# A nanobody against Vairimorpha ubiquitin-related modifier 1

A histidine sits just before the two terminal glycines of ubiquitin-related modifier 1 from Vairimorpha. It marks one end of a site that runs across hydrophobic strands to several acidic residues. All structures and outcomes here were computed, and none was measured.

Target sequence: MIVKFSGSSDTTLNNKSYTMHNLKSVRDVFIQIHKDITVEFTNADGSIKDGVLCLLDDSDWELTNCYESDIKNVHTITLINTIHGG

Starting nanobody: QVQLVESGGGLVQPGGSLRLSCAASGFPFHKRLFSWVRQAPGEGFEWVSSINPDGTTRDGDSAKGRFTTSRDDAKNTLYLQMSNLQPEDTGVYYCATEYRSDGHHSKTSWGQGTQVTVSS

This is the structural model for those sequences.
């Protein structure tokens, strides 16, 4: 599984791909992001920060019920920060 | 019901300009943050810009110096003025906003997108 970011104040995150293995839920992915990559998009408990859009492949995660989404066949998760000031 | 409709896309030559519009209805437009997001063919989504209720903007690296985001609260319309367009700007451009549904959870509303093609 690949994770991508856009709209980050840290320009080294934008347009880069981060590989993650053996994660079974969206919440676990968000915990791992906070722990290993950046604190900008998710919280330590695996919740998403306000104003961050989440796409599972090319679809809004809300279509598959957010944290309850089945990510077994998801290849890419994209987080977009829309409210962080420049 | 919340509705966003993008328009103004088209075919332009490199160096050209386009103005995109996003017509909004079904919510208090003047209180909302809006964003432009784009997707190039075969690529992931990229944040382009955001505009706050007070009119201040935040631009992504690809937009700085070339694109201007604005809003007209009287017309419930968001704009993206693009200049000096290049082939790399080709893609589908979406407007988006986040709102709280029933006071408990944020929801994102997206338009259908408008195609921008930069090619000679």
């Amino acid at each position: 599984m690949i994770v991508k970011f856009s709209g980050s104040s840290d320009t080294t995150l934008n347009n880069k791909s981060y590989t993650m293995h053996n994660l079974k839920s969206v919440r676990d992915v968000f915990i791992q992001i906070h722990k290993d990559i950046t604190v900008e998009f998710t919280n330590a408990d695996g919740s998403i920060k306000d104003g961050v859009l989440c796409l599972l492949d090319d679809s809004d995660w809300e279509l598959t019920n957010c944290y309850e989404s089945d990510i077994k066949n998801v290849h890419t998760i994209t987080l977009i920060n829309t409210i962080h000031g420049g | 019901q919340v509705q966003l409709v993008e328009s103004g896309g088209g075919l332009v030559q490199p160096g050209g300009s386009l103005r995109l519009s996003c017509a909004a209805s079904g919510f208090p437009f003047h209180k909302r943050l809006f964003s432009w997001v784009r997707q190039a063919p075969g690529e992931g989504f990229e944040w382009v810009s955001s505009i706050n209720p007070d009119g201040t903007t935040r631009d992504g690296d690809s937009a700085k110096g070339r694109f201007t985001t604005s809003r007209d609260d009287a017309k419930n319309t968001l704009y993206l003025q693009m200049s000096n367009l290049q082939p790399e700007d080709t893609g589908v451009y979406y407007c988006a906003t986040e709102y709280r549904s029933d006071g408990h959870h944020s929801k994102t509303s997206w338009g259908q997108g408008t195609q921008v093609t930069v090619s000679s």

Numbering is sequential along each chain, with no antibody scheme. The nanobody's framework residues F45, W47 and W110 covered target L55, I80 and L53, while its S35 and S50 met target T82. Each design was compared with the baseline, the best one so far.

## R to W at position 58, S to K at position 106

These swaps were predicted to improve binding greatly, and became the baseline. In CDR2, arginine had touched target H84 and hydrogen-bonded to the G7 backbone. Tryptophan lay against H84 and G85 and bonded to the H84 backbone, its flat ring plausibly suiting that tail. In CDR3, serine had grazed target E62, whereas lysine reached the K49 backbone. Either swap could have carried the gain.

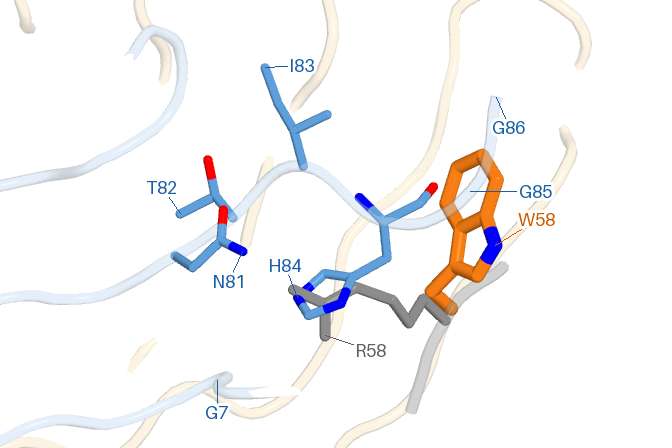
R to W at position 58 beside target G7, H84 and G85, with the old side chain gray, the new orange and the target blue. Only one of the repeated predictions is pictured each time, with dashes for its possible hydrogen bonds; only those that persist from model to model count as bonds in the text.

## N to D at position 52, H to Y at position 105

This pair was predicted to impair binding. Neither position, in CDR2 and CDR3 respectively, held a steady target contact before or after. Binder T108 lost a hydrogen bond to target D60, but the contacts offered little explanation.

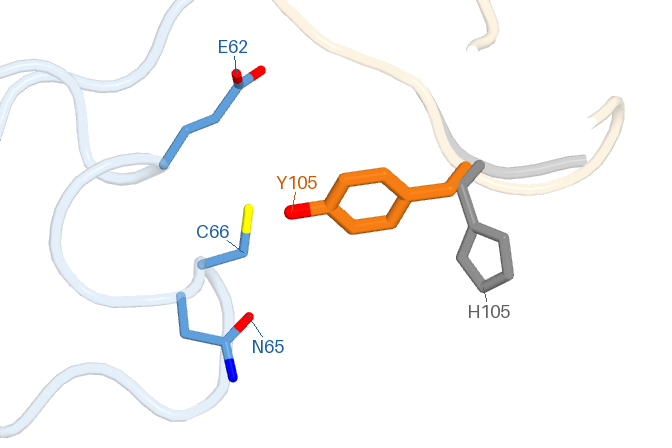
H to Y at position 105, with target E62, N65 and C66.

## S to Q at position 50, A to P at position 96

Predicted binding was impaired. The longer glutamine in CDR2 traded serine's bond to the target T82 backbone for contacts with I83 and H84. Proline in CDR3 pressed more closely on target L53, but that loop lost links to K49, D50 and D60.

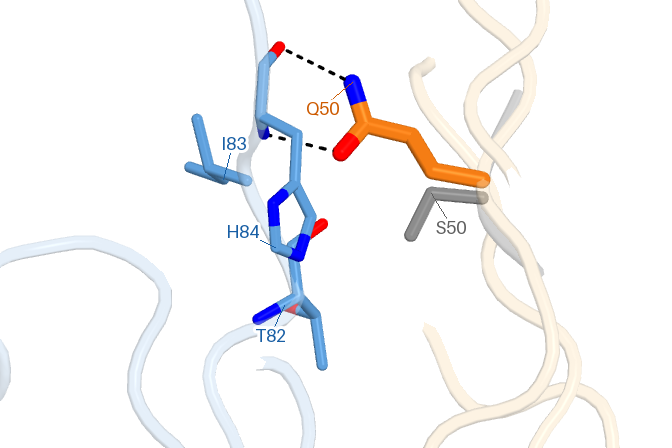
S to Q at position 50, with target T82, I83 and H84.

## E to R at position 98, T to Y at position 108

Both CDR3 swaps together were predicted to impair binding. Arginine replaced a like-charge approach to target D50 with a salt bridge, but binder R100 lost its own bridge there, so little may have been gained. Tyrosine kept target L53 and bonded to the V52 backbone, giving up threonine's bonds to D60 and E62.

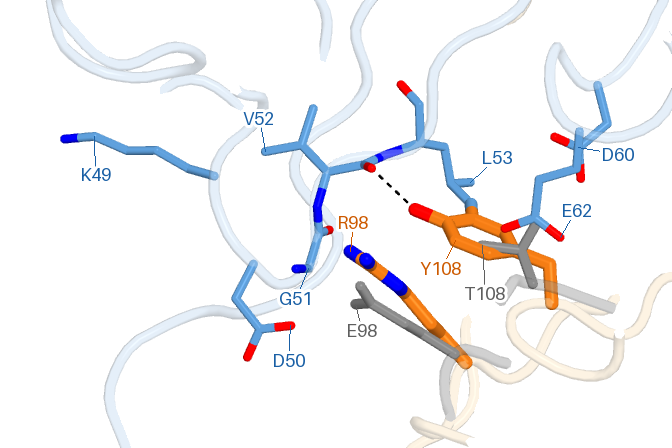
E to R at position 98 and T to Y at position 108, with target D50, V52 and L53.

## L to T at position 33, S to L at position 35

These CDR1 swaps were predicted to impair binding severely, leaving no reliable pose. Binder L33 had brushed target T82 and I83, and S35 had rested against T82. Leucine may have been too large there.

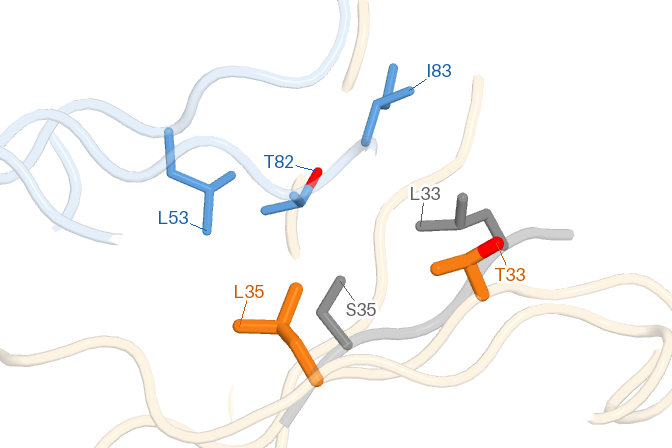
L to T at position 33 and S to L at position 35, with target T82 and I83.

## S to A at position 35, E to D at position 98

The model predicted impaired binding. Alanine still touched target T82, but the shorter aspartate lost glutamate's bond to the G51 backbone and found no replacement.

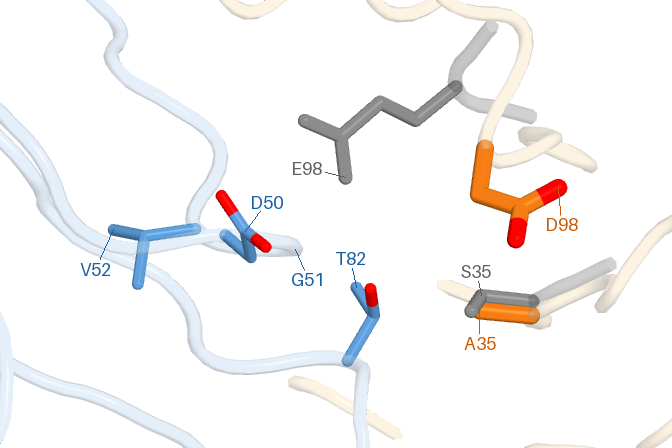
S to A at position 35 and E to D at position 98, with target G51 and T82.

## S to A at position 35, K to Y at position 106

This design was also predicted to impair binding. Alanine kept its contact with target T82, while tyrosine dropped lysine's bond to the K49 backbone and only skimmed E62.

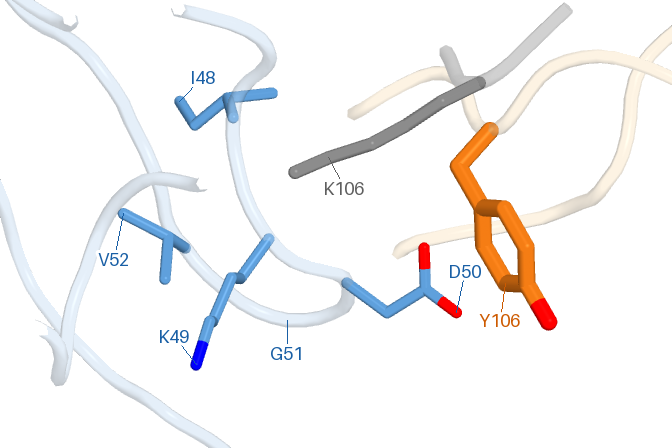
K to Y at position 106, with target K49 and D50.

## S to A at position 35, S to T at position 50

Though conservative, the swaps were predicted to impair binding. Both residues kept their contacts with target T82, but binder W47 lost its own, and CDR3 let go of K49 and D50. Threonine's extra methyl may have nudged the fit.

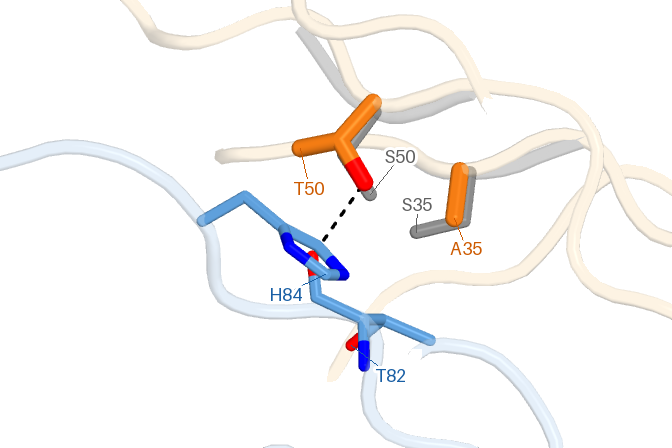
S to A at position 35 and S to T at position 50, with target T82 and H84.

## A to L at position 96, E to L at position 98

Two CDR3 leucines were predicted to improve binding and were carried forward. Binder L96 met target L53, which alanine had scarcely reached, and L98 covered G51 and L53. Hydrophobic contact and the removal of an acid near target D50 probably outweighed several lost hydrogen bonds.

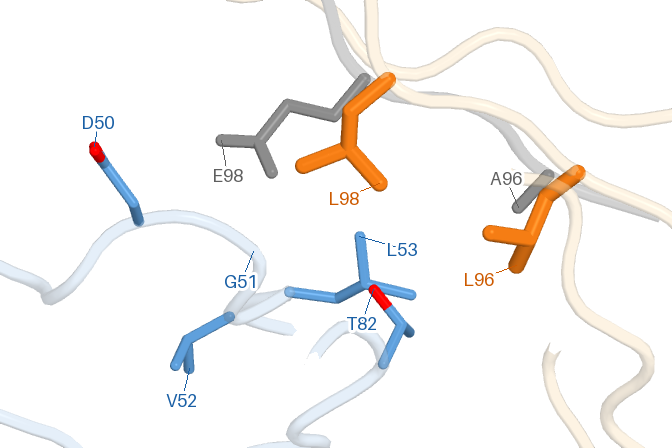
A to L at position 96 and E to L at position 98, with target D50, G51 and L53.

## N to D at position 52, T to H at position 108

Predicted binding improved again, making this the baseline. Binder D52, like the asparagine, made no steady contact. Histidine gave up threonine's bonds to target E62 but spanned G51, L53 and T82, hydrogen-bonding to T82. Binder S35 also gained a bond to the T82 backbone. The polar ring seemed the likelier contributor, though it was not tested alone.

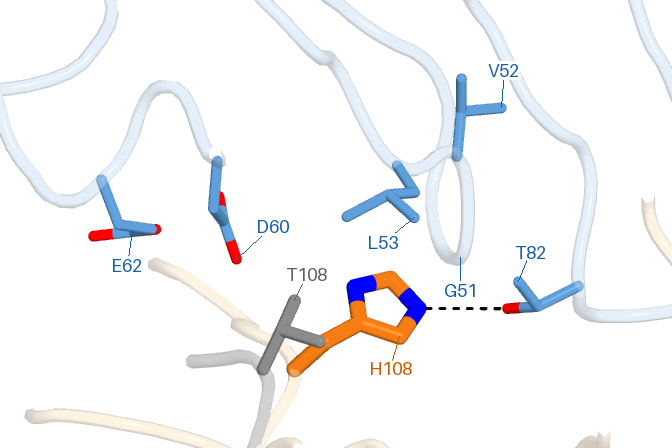
T to H at position 108, with target G51, L53 and T82.

## S to K at position 35, S to H at position 50

The swaps were predicted to impair binding sharply, and no dependable pose emerged. Both serines had bonded to the target T82 backbone, where larger side chains probably lacked room.

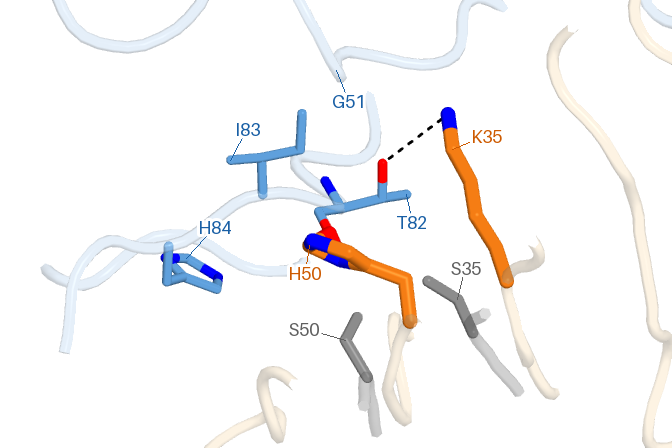
S to K at position 35 and S to H at position 50, with target T82, I83 and H84.

## S to T at position 35, H to Y at position 108

Predicted binding was essentially unchanged, so the baseline stayed. Threonine preserved the bond to the target T82 backbone. Tyrosine kept histidine's contacts with L53 and T82 and added bonds to the G51 and V52 backbone, while binder L98 and K106 lost some packing.

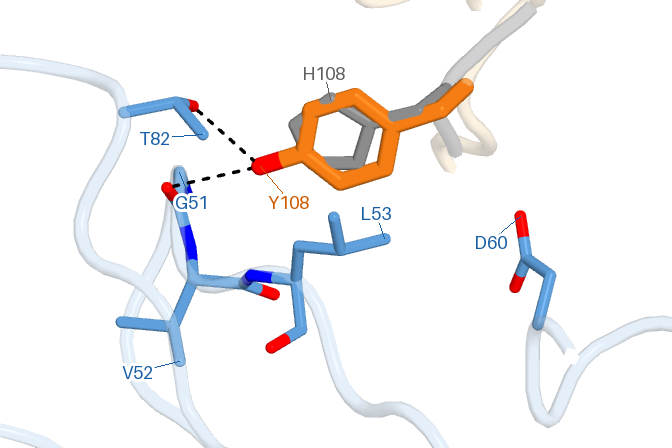
H to Y at position 108, with target G51, V52, L53 and T82.

## S to D at position 50, L to F at position 96

This combination was predicted to impair binding greatly. The binder's new aspartate bonded to target H84 instead of the T82 backbone, and phenylalanine pressed on T82, which leucine by then only grazed. Binder W47 lost target I80, suggesting a disturbed fit.

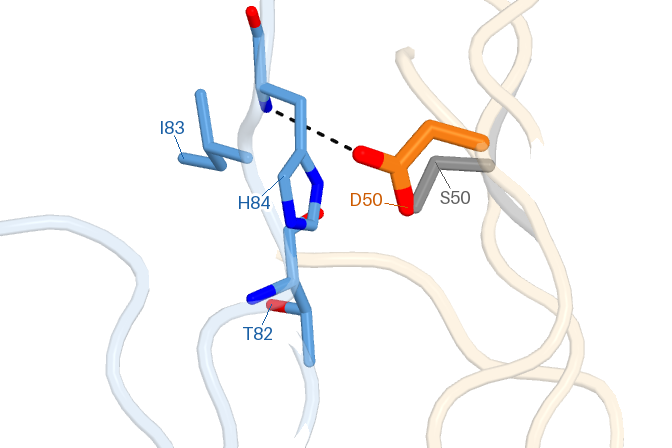
S to D at position 50, with target T82, I83 and H84.

## S to Y at position 35, W to Y at position 58

Predicted binding was heavily impaired. Binder Y35 touched target T82 without serine's backbone bond, and Y58 covered H84 and G85 without tryptophan's. Binder H108 also lost its bond to T82, perhaps through crowding.

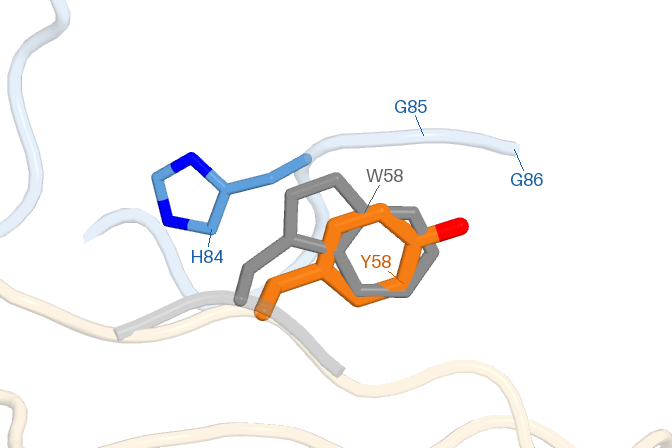
W to Y at position 58, with target H84 and G85.

## S to Y at position 35, H to F at position 108

These swaps were predicted to impair binding severely, with no trustworthy pose. Both original residues had hydrogen-bonded to target T82. Phenylalanine cannot do so, and bulk at position 35 was again suspect.

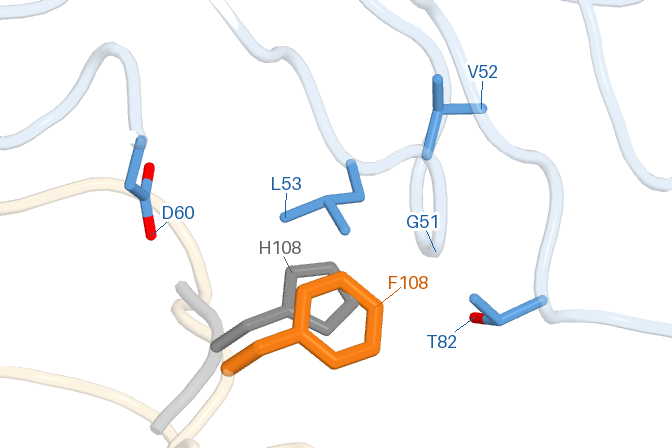
H to F at position 108, with target G51, L53 and T82.

## K to S at position 106, H to R at position 108

Here too, predicted binding was greatly impaired. Serine lost the salt bridge that lysine by then made with target D50, although binder R100 formed one. Arginine kept target L53 and bonded to the V52 backbone, but abandoned G51 and T82.

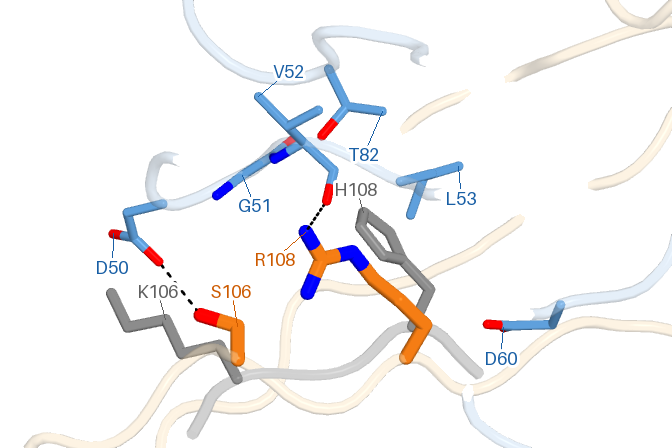
K to S at position 106 and H to R at position 108, with target D50, L53 and T82.

## What this target wants

The best design carried D52, W58, L96, L98, K106 and H108. It was predicted to bind far better than the start, with moderate confidence in its interface.

Final nanobody: QVQLVESGGGLVQPGGSLRLSCAASGFPFHKRLFSWVRQAPGEGFEWVSSIDPDGTTWDGDSAKGRFTTSRDDAKNTLYLQMSNLQPEDTGVYYCLTLYRSDGHHKKHSWGQGTQVTVSS

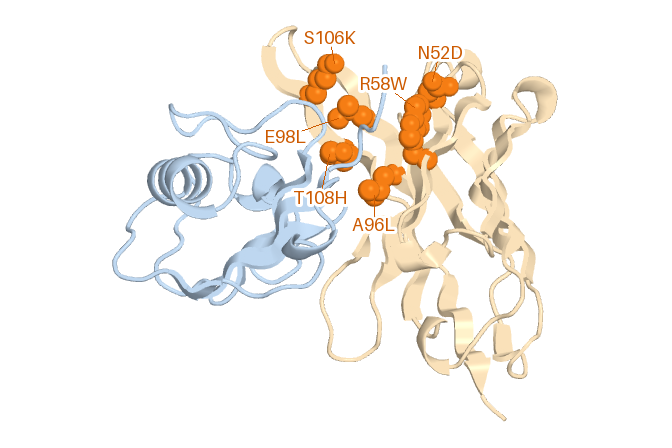
The final complex, target pale blue and binder pale orange, with changed side chains as orange spheres.

The predictions favored small hydroxyl residues at binder positions 35 and 50, bonding to the target T82 backbone: serine at both, with threonine apparently tolerated at 35. They favored tryptophan at 58 against target H84 and G85, leucines at 96 and 98 near G51 and L53, and lysine at 106 beside D50. Position 108 suited a ring able to hydrogen-bond to T82, either histidine or, alongside T35, tyrosine. Binder F45, W47 and W110, never swapped, covered the hydrophobic strands, and Q39 bonded to target D58.

The predictions disfavored bulky or charged residues at 35 and 50, and probably an acid at 98. Because every swap came with a partner, these preferences remain inferences.